Side-chain substitutions in a nanobody against an ANTAR domain-containing protein

Target, an ANTAR domain-containing protein from Plantibacter (possibly one domain of it): MLTPEDEATAQAIVEELQTWDDVKRRRVLYQLAREVVESNGMNLDSAHAITSVGRTFGVDFMEAAAILRGAAEDVADERGHR

Starting nanobody: EVQLVESGGGLVQPGGSLRLSCAASGYTLILYVTGWYRQAPGKGREFVAAIVAESFTRYADSVKGRFTISRDNSKNTVYLQMNSLRAEDTAVYYCAALSLVGGLRLYWGQGTQVTVSS

Modelled complex:
């Protein structure tokens, strides 16, 4: 359970995130998705994590899933091509 | 639970440099906003710097141009490079991490003392 001071700190961080416009939210979520794919691969846990972070940023589930899919494709292209 | 361990504090002369480290255990910091706060004697805890993803950073005005926050995901560690240190930077520095997943869980390290003195 957060102390009042910790709750205020967490709220201040959330308020900062909520000042982001849609372009910035999507760019940050895309970069997080790339980092998750690079470290953990594309799997159900990665999808749940990224869509949950999307909810925190105000990016709907389907958009977050699309961003993750694009990031996974980009990572795969960079590691190899065909 | 995330556990955060700070290191790198110490005594340094004005104009000197220190690099603080915050190593996380138990969980990767990828899905966190991580950063540094500091508390000088008799004062409240003050925001210093934060990072999310690899390059989205924010700094308090009092440290811009002197401090740089960075993250090394392979070591699960966040750094604060402090240059051109001043007496006013003397404080206990705390690493903090806020989960971006689920509820807003905020974690703190135990703090590392930075003392800037002649």
């Amino acid at each position: 359970m957060l102390t009042p001071e910790d709750e205020a700190t967490a709220q201040a961080i959330v308020e900062e995130l909520q000042t982001w416009d849609d372009v910035k939210r999507r760019r940050v979520l895309y970069q997080l998705a790339r980092e998750v794919v690079e470290s953990n691969g594309m799997n159900l846990d990665s999808a749940h994590a990224i869509t949950s972070v999307g909810r925190t940023f105000g990016v709907d589930f389907m958009e977050a899933a699309a961003i993750l899919r694009g990031a996974a494709e980009d990572v795969a292209d960079e590691r190899g091509h065909r | 639970e995330v556990q955060l361990v700070e290191s790198g504090g110490g005594l340094v002369q004005p104009g000197g440099s220190l690099r603080l480290s915050c190593a996380a255990s138990g969980y990767t910091l990828i899905l966190y906003v991580t950063g540094w706060y500091r508390q000088a004697p008799g004062k409240g805890r003050e925001f210093v710097a934060a990072i999310v993803a690899e390059s989205f950073t924010r700094y308090a005005d009092s440290v811009k141009g002197r401090f740089t926050i960075s993250r090394d995901n392979s070591k699960n560690t966040v750094y604060l490079q402090m240059n051109s240190l001043r007496a006013e930077d003397t404080a206990v520095y705390y690493c903090a991490a806020l989960s971006l997943v689920g509820g807003l869980r905020l974690y703190w390290g135990q703090g590392t003392q930075v003392t800037v003195s002649s």

The site is mostly helical, with nonpolar target residues such as Ile13, Val28, Leu32, Val36, Val53 and Phe57 lying among acidic ones such as Asp6, Glu7, Glu16 and Glu35. All three CDR loops of the nanobody and part of its framework meet this surface. Residues are numbered sequentially along each chain, not by an antibody scheme.

All structures and changes in binding described here are predictions, and none has been measured. Each mutant is made from and compared with the reference, the best design up to that point. Substitutions are always in the binder.

1. Glu54 in CDR2 rests against target Gln31 and makes a backbone hydrogen bond to target Glu35, whose negative charge lies near its own. What does Glu54Ser do? Result: Predicted affinity increases greatly. Ser54 hydrogen-bonds to Glu35, and the likely benefit is that a small neutral side chain keeps a polar link while removing the repulsion. This mutant becomes the reference.

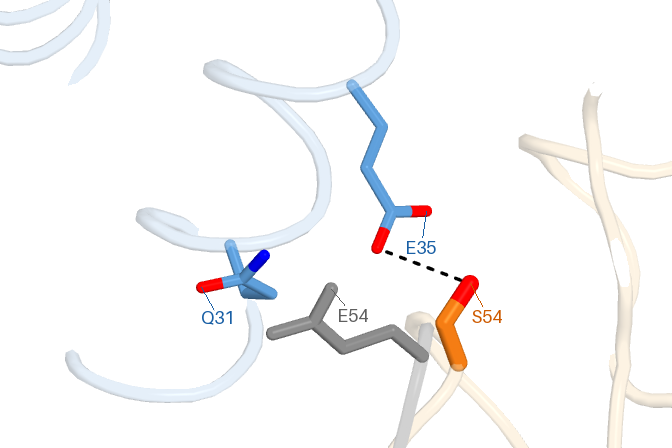
Glu54Ser near target Gln31 and Glu35, with the old side chain in gray, the new one in orange and target residues in blue. Only one of the repeated predictions is pictured each time, with dashes for its possible hydrogen bonds; the text goes by what most predictions agree on, which may be fewer bonds.

2. Ala53 in CDR2 sits against target Gln31 and Leu32, while Val101 in CDR3 only grazes target Ala49, Ser52 and Val53. How does Ala53Lys with Val101Met fare? Result: It is a much poorer predicted binder and cannot be placed reliably on the target. A long, charged lysine may not fit where alanine did, though methionine could also contribute.

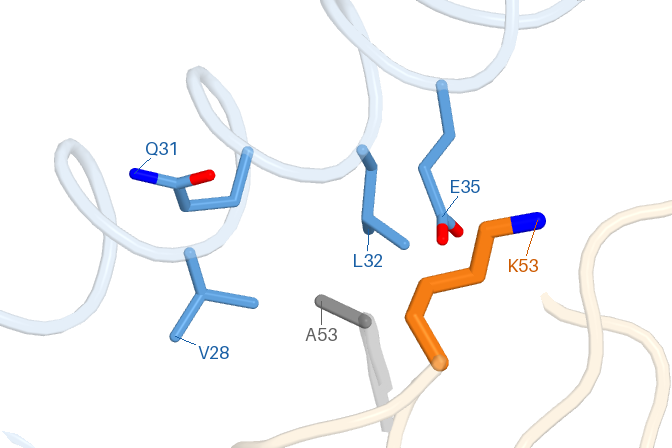
Ala53Lys with target Val28, Gln31, Leu32 and Glu35.

3. Leu31 in CDR1 contacts target Val36, and Val101 lies loosely by target Ala49, Ser52 and Val53. What follows from Leu31Gln with Val101Ile? Result: Predicted affinity decreases sharply. Ile101 settles against Ser52 and Val53, but Gln31 of the binder leaves Val36 and merely brushes Ala49. Losing a nonpolar contact at position 31 is a plausible cause, although neither substitution is tested alone.

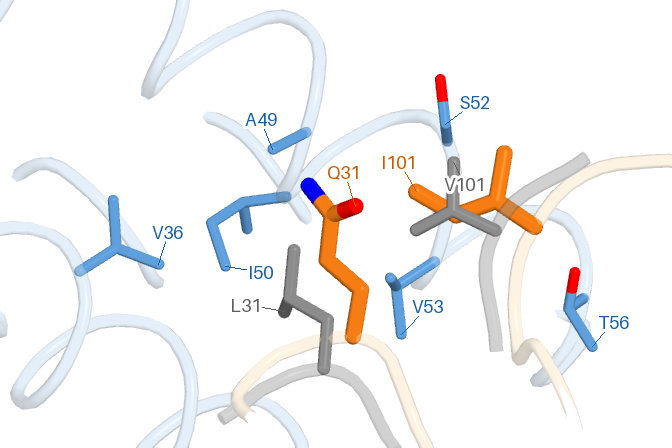
Leu31Gln and Val101Ile with target Val36, Ala49, Ile50, Ser52, Val53 and Thr56.

4. Val33 in CDR1 touches target Ile13, and Ser55 in CDR2 skims target Gln31. What is the effect of Val33Phe with Ser55Arg? Result: Predicted affinity is essentially unchanged. Phe33 reaches Glu16 and Leu17 as well as Ile13, and Arg55 lies against Gln31. The added contact brings no net gain, so the reference stays.

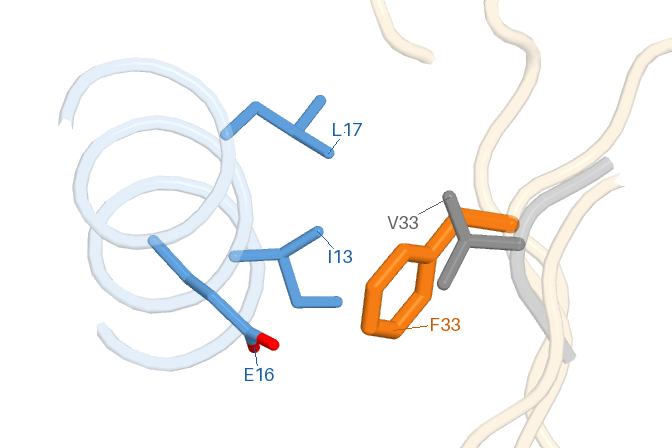
Val33Phe with target Ile13, Glu16 and Leu17.

5. Leu31 meets target Val36, and Val52 in CDR2 meets target Trp20 and Val28. How does Leu31Phe with Val52Ala compare? Result: This mutant is a far poorer predicted binder, with no dependable model of the complex. The ring might crowd its neighbors, the alanine might leave a gap, or both.

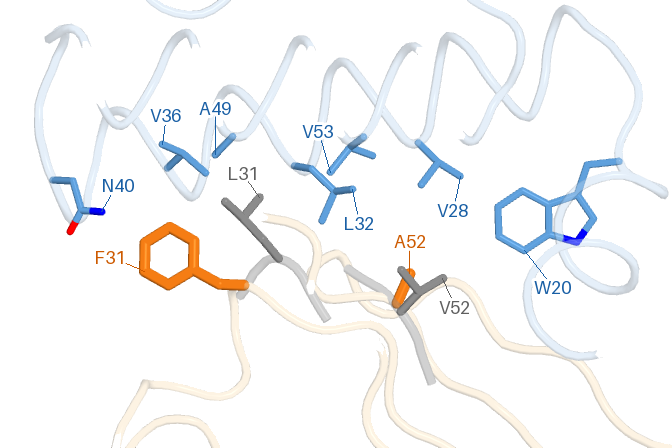
Leu31Phe and Val52Ala with target Trp20, Val28, Leu32, Val36, Asn40, Ala49 and Val53.

6. In CDR3, Leu98 lies on target Ala10 and Ile13, while Val101 has only glancing contact with target Ala49, Ser52 and Val53. What happens with Leu98Tyr and Val101Leu? Result: The mutant is a better predicted binder. Tyr98 keeps the same partners and Leu101 rests against Ala49, though binder Trp108 loses some contact with target Asp6. The larger side chains may fill the interface more fully, but the credit cannot be divided. Both are carried into the new reference.

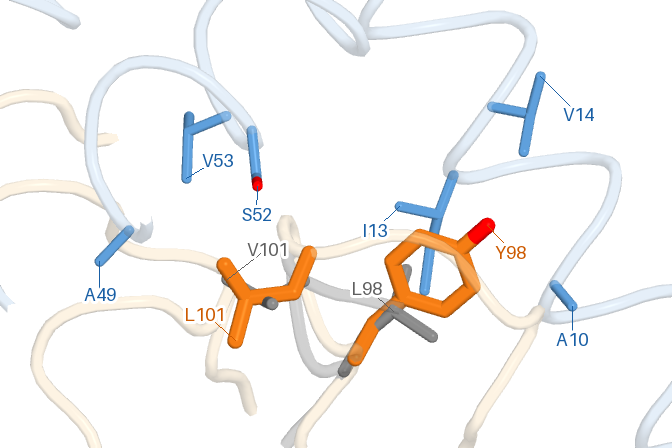
Leu98Tyr and Val101Leu with target Ala10, Ile13, Val14, Ala49, Ser52 and Val53.

7. Val33 now just brushes target Leu17, and Ala53 remains against target Gln31 and Leu32. What do Val33Pro and Ala53Tyr do together? Result: Predicted affinity decreases greatly, and the binding position is uncertain. As with lysine, position 53 may lack room for a large residue. Proline could also distort the backbone at the end of CDR1.

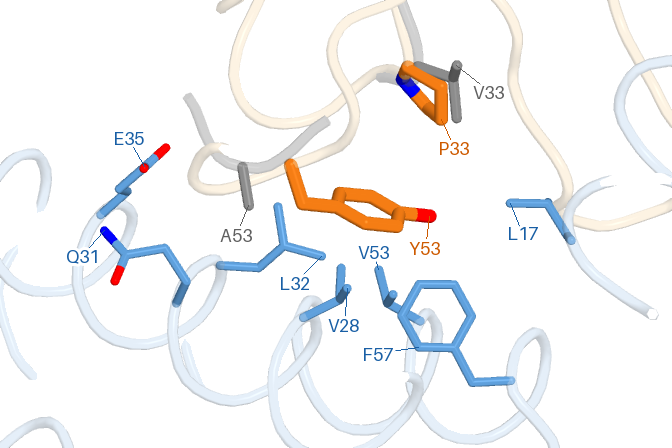
Val33Pro and Ala53Tyr, overlaid on the reference pose, with target Leu17, Val28, Gln31, Leu32, Glu35, Val53 and Phe57.

8. Leu100 in CDR3 nestles against target Val53 and Phe57, and makes a backbone hydrogen bond to target Thr56. How does Leu100Val fare? Result: This single substitution gives a much poorer predicted binder, whose placement is unreliable. Valine is also nonpolar, but it is shorter and branches next to the backbone, so this spot probably depends on leucine's reach and shape.

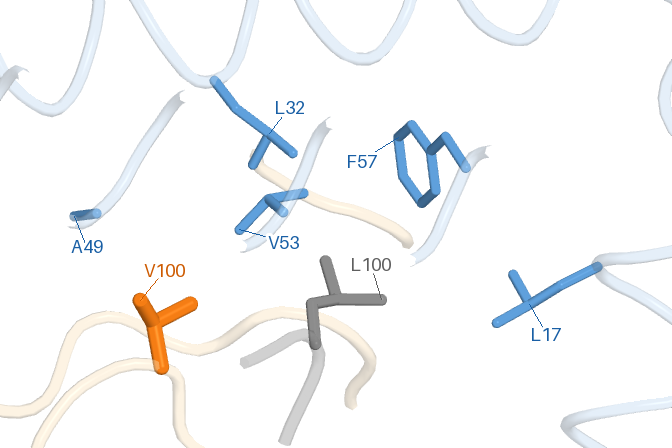
Leu100Val, overlaid on the reference pose, with target Leu17, Leu32, Ala49, Val53 and Phe57.

9. Tyr98 covers target Ala10 and Ile13, and Leu100 contacts target Val53, Phe57 and Thr56. What comes of Tyr98Leu with Leu100Ile? Result: Predicted affinity decreases steeply. Both new residues keep the old partners, and binder Leu101 gains target Val53, so the contacts do not explain the drop. Losing the ring at 98 or moving the branch point at 100 may worsen the fit.

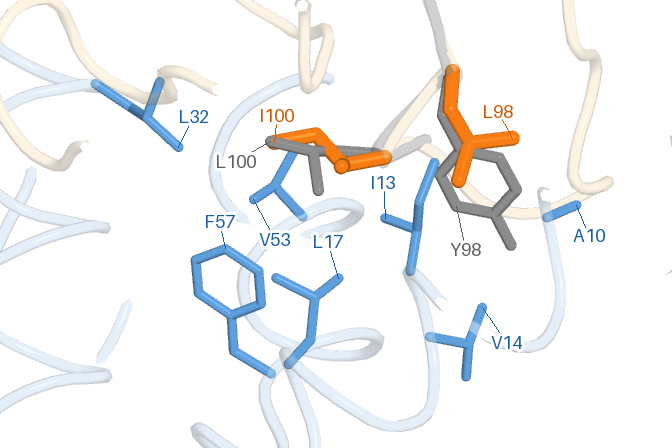
Tyr98Leu and Leu100Ile with target Ala10, Ile13, Val14, Leu17, Leu32, Val53 and Phe57.

10. Ala53 touches target Gln31 and Leu32, and Tyr98 touches target Ala10 and Ile13. Where does Ala53Ser with Tyr98Met stand? Result: It is a far poorer predicted binder. Ser53 keeps its partners and Met98 adds Val14, while binder Leu31 loses target Val36. A hydroxyl beside Leu32 or a flexible chain in place of the ring could be costly, but the contacts do not settle which.

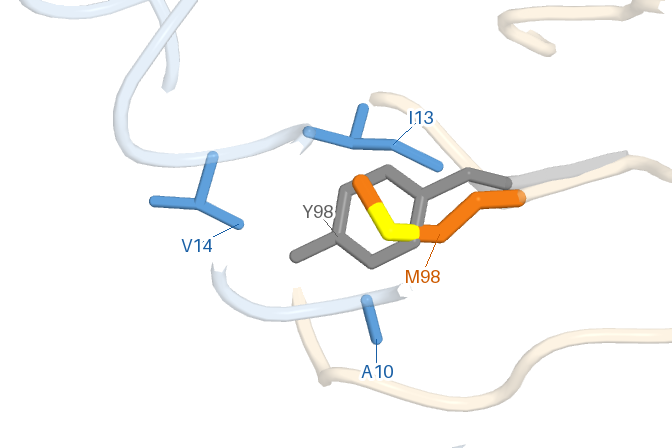
Tyr98Met with target Ala10, Ile13 and Val14.

11. Arg58 in CDR2 forms a salt bridge with target Glu16, and Leu106 in CDR3 lies against target Asp6 and Thr9. What is expected of Arg58His with Leu106Tyr? Result: Predicted affinity decreases greatly. His58 hydrogen-bonds to Glu16 without the salt bridge, and Tyr106 contacts Leu2 instead of its former partners. Binder Trp108 also loses its hydrogen bond to Asp6. Weaker charge pairing and disturbed packing may both contribute.

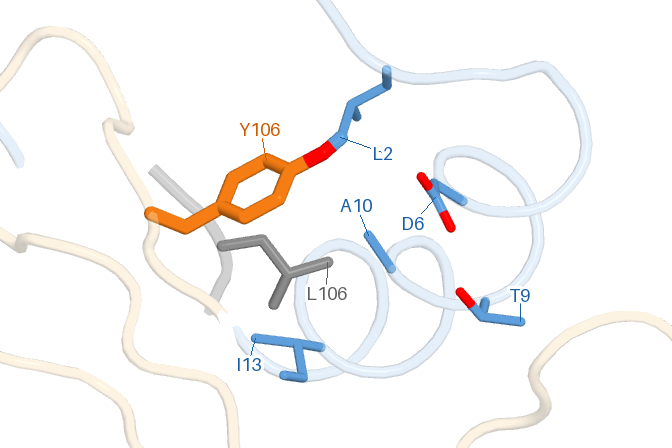
Leu106Tyr with target Leu2, Asp6, Thr9, Ala10 and Ile13.

12. Leu31 now contacts target Leu32 and Val36, while Tyr98 lies over target Ala10 and Ile13. How does Leu31Thr with Tyr98Val compare? Result: The mutant is a poorer predicted binder. Thr31 touches Val53 instead, and Val98 keeps Ala10 and Ile13. Both side chains are smaller and probably cover these nonpolar patches less well.

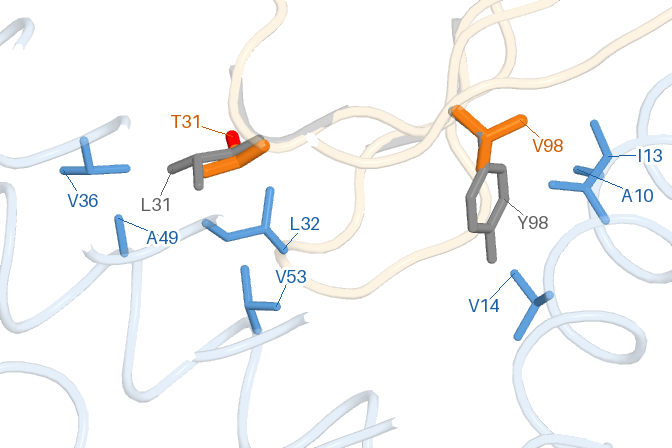
Leu31Thr and Tyr98Val with target Ala10, Ile13, Val14, Leu32, Val36, Ala49 and Val53.

13. Ile30 in CDR1 leans on target Glu35, and Phe56 in CDR2 spans target Arg27, Val28 and Gln31. What do Ile30Met and Phe56Leu bring? Result: There is a large decrease in predicted affinity. Met30 extends to Val36 and Ser39 as well, while Leu56 contacts Trp20 and Val28, the very residues that binder Val52 now loses. Removing the ring may rearrange CDR2 packing, though methionine is not ruled out.

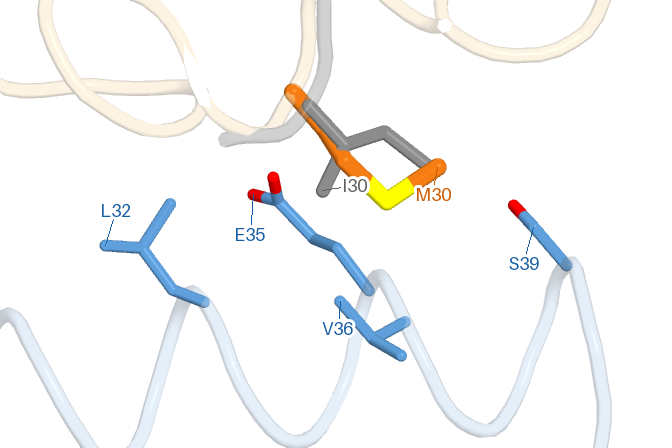
Ile30Met with target Leu32, Glu35, Val36 and Ser39.

14. Tyr98 sits on target Ala10 and Ile13, and Leu104 in CDR3 now makes only faint contact with target Leu2. What is the outcome of Tyr98Phe with Leu104Arg? Result: Predicted affinity increases. Phe98 adds Val14 to its partners, and Arg104 forms a salt bridge with Glu7 and a hydrogen bond to Gln11. A fully nonpolar ring and a complementary charge each plausibly suit their surroundings, though neither is isolated. The mutant, with both substitutions, becomes the reference.

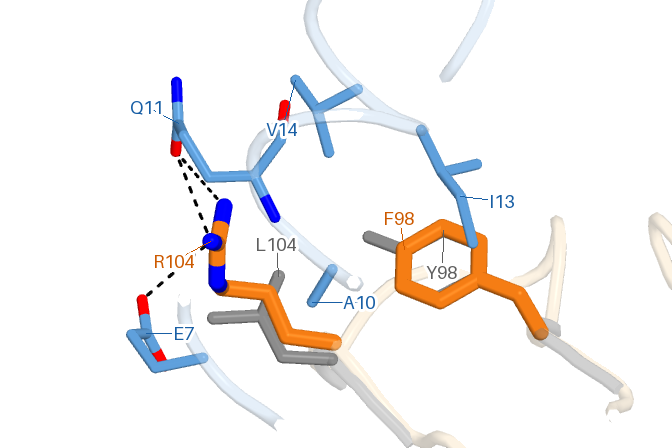
Tyr98Phe and Leu104Arg with target Glu7, Ala10, Gln11, Ile13 and Val14.

15. Ser54 hydrogen-bonds to target Glu35, and Leu100 lies against target Val53 and Phe57. How does Ser54Gly with Leu100Glu perform? Result: It is a much poorer predicted binder. Gly54 loses the hydrogen bond, and Glu100 hydrogen-bonds to Ser52 and Thr56 but leaves Val53 and Phe57. Contacts in CDR1 also shift. The new polar bonds probably cannot repay the loss of nonpolar packing, and glycine may add to the cost.

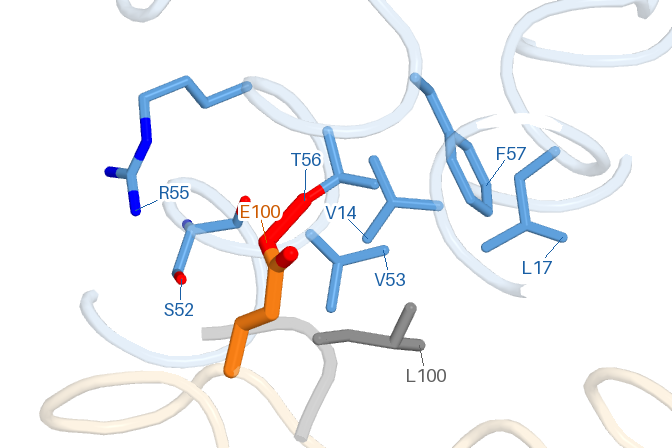
Leu100Glu with target Val14, Leu17, Ser52, Val53, Arg55, Thr56 and Phe57.

16. Leu100 contacts target Val53 and Phe57, with its backbone bonded to target Thr56. What does Leu100Tyr do? Result: Predicted affinity decreases sharply. Tyr100 keeps all these contacts, but binder Leu31, Val52 and Leu101 lose target Val36, Val28 and Ala49, respectively. Despite some new contacts elsewhere, the bulkier ring seems to push the binder out of its fit, again suggesting that this spot is shaped for leucine.

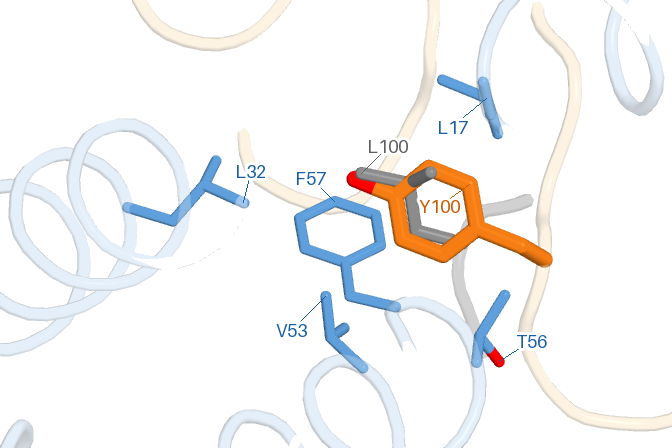
Leu100Tyr with target Leu17, Leu32, Val53, Thr56 and Phe57.

17. Phe56 spans target Arg27, Val28 and Gln31, and Phe98 spans target Ala10, Ile13 and Val14. How does Phe56Tyr with Phe98Leu fare? Result: This mutant is a poorer predicted binder. Tyr56 loses Gln31, Leu98 loses Val14, and binder Val52 parts from target Val28. Reduced coverage at either position could account for the decline, and the reference is retained.

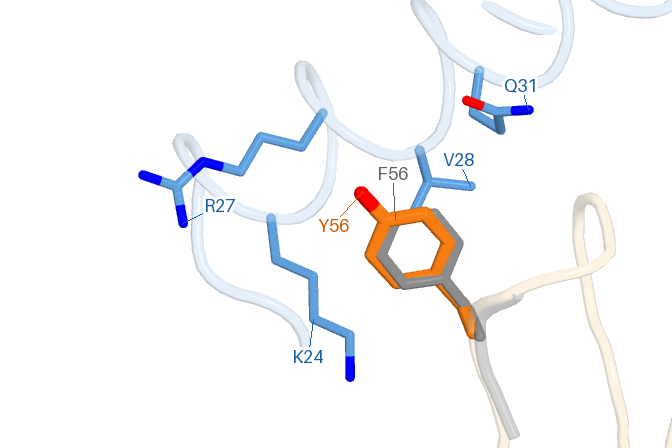
Phe56Tyr with target Lys24, Arg27, Val28 and Gln31.

The best design overall is mutant 14, which differs from the start by Glu54Ser, Leu98Phe, Val101Leu and Leu104Arg. It is a much better predicted binder than the starting nanobody, and its interface is modelled with confidence.

Final nanobody: EVQLVESGGGLVQPGGSLRLSCAASGYTLILYVTGWYRQAPGKGREFVAAIVASSFTRYADSVKGRFTISRDNSKNTVYLQMNSLRAEDTAVYYCAAFSLLGGRRLYWGQGTQVTVSS

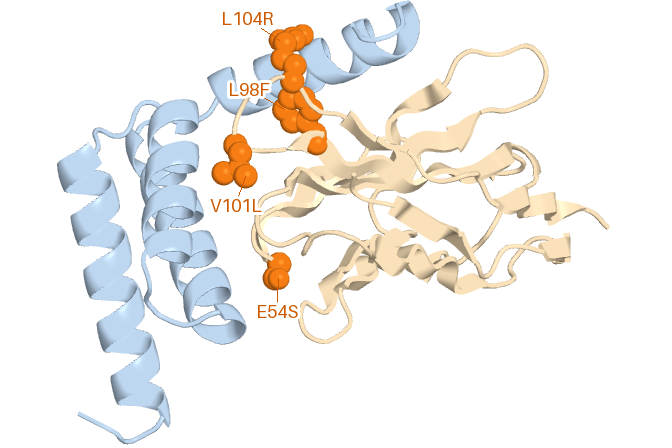
The final complex, with the target in pale blue, the binder in pale orange and side chains that differ from the start as orange spheres.

The predictions favor a binder that fits the target's nonpolar patches closely and complements its acidic residues. The firmest evidence comes from single substitutions: position 54 favors neutral serine over glutamate beside target Glu35, and position 100 favors leucine over both valine and tyrosine against target Val53 and Phe57.

The other preferences are less certain because they come from paired substitutions. They point to an aromatic ring at 98 over target Ala10, Ile13 and Val14, leucine at 101 by target Ala49, and leucine at 31 against target Val36. In CDR2 they favor keeping Val52, the small Ala53 and Phe56 along the target surface from Trp20 to Leu32. Arginines at 58 and 104 pair with target Glu16 and Glu7. Framework Arg71 and Trp108 also engage target Glu35 and Asp6, but are never varied.

The predictions argue against a negative charge near target Glu35, bulk at binder position 53, polar replacements at 31, and changes of shape or charge at 100. They also give no reason to add contact for its own sake, since larger side chains at 33 and 55 together touch more of the target without increasing predicted affinity.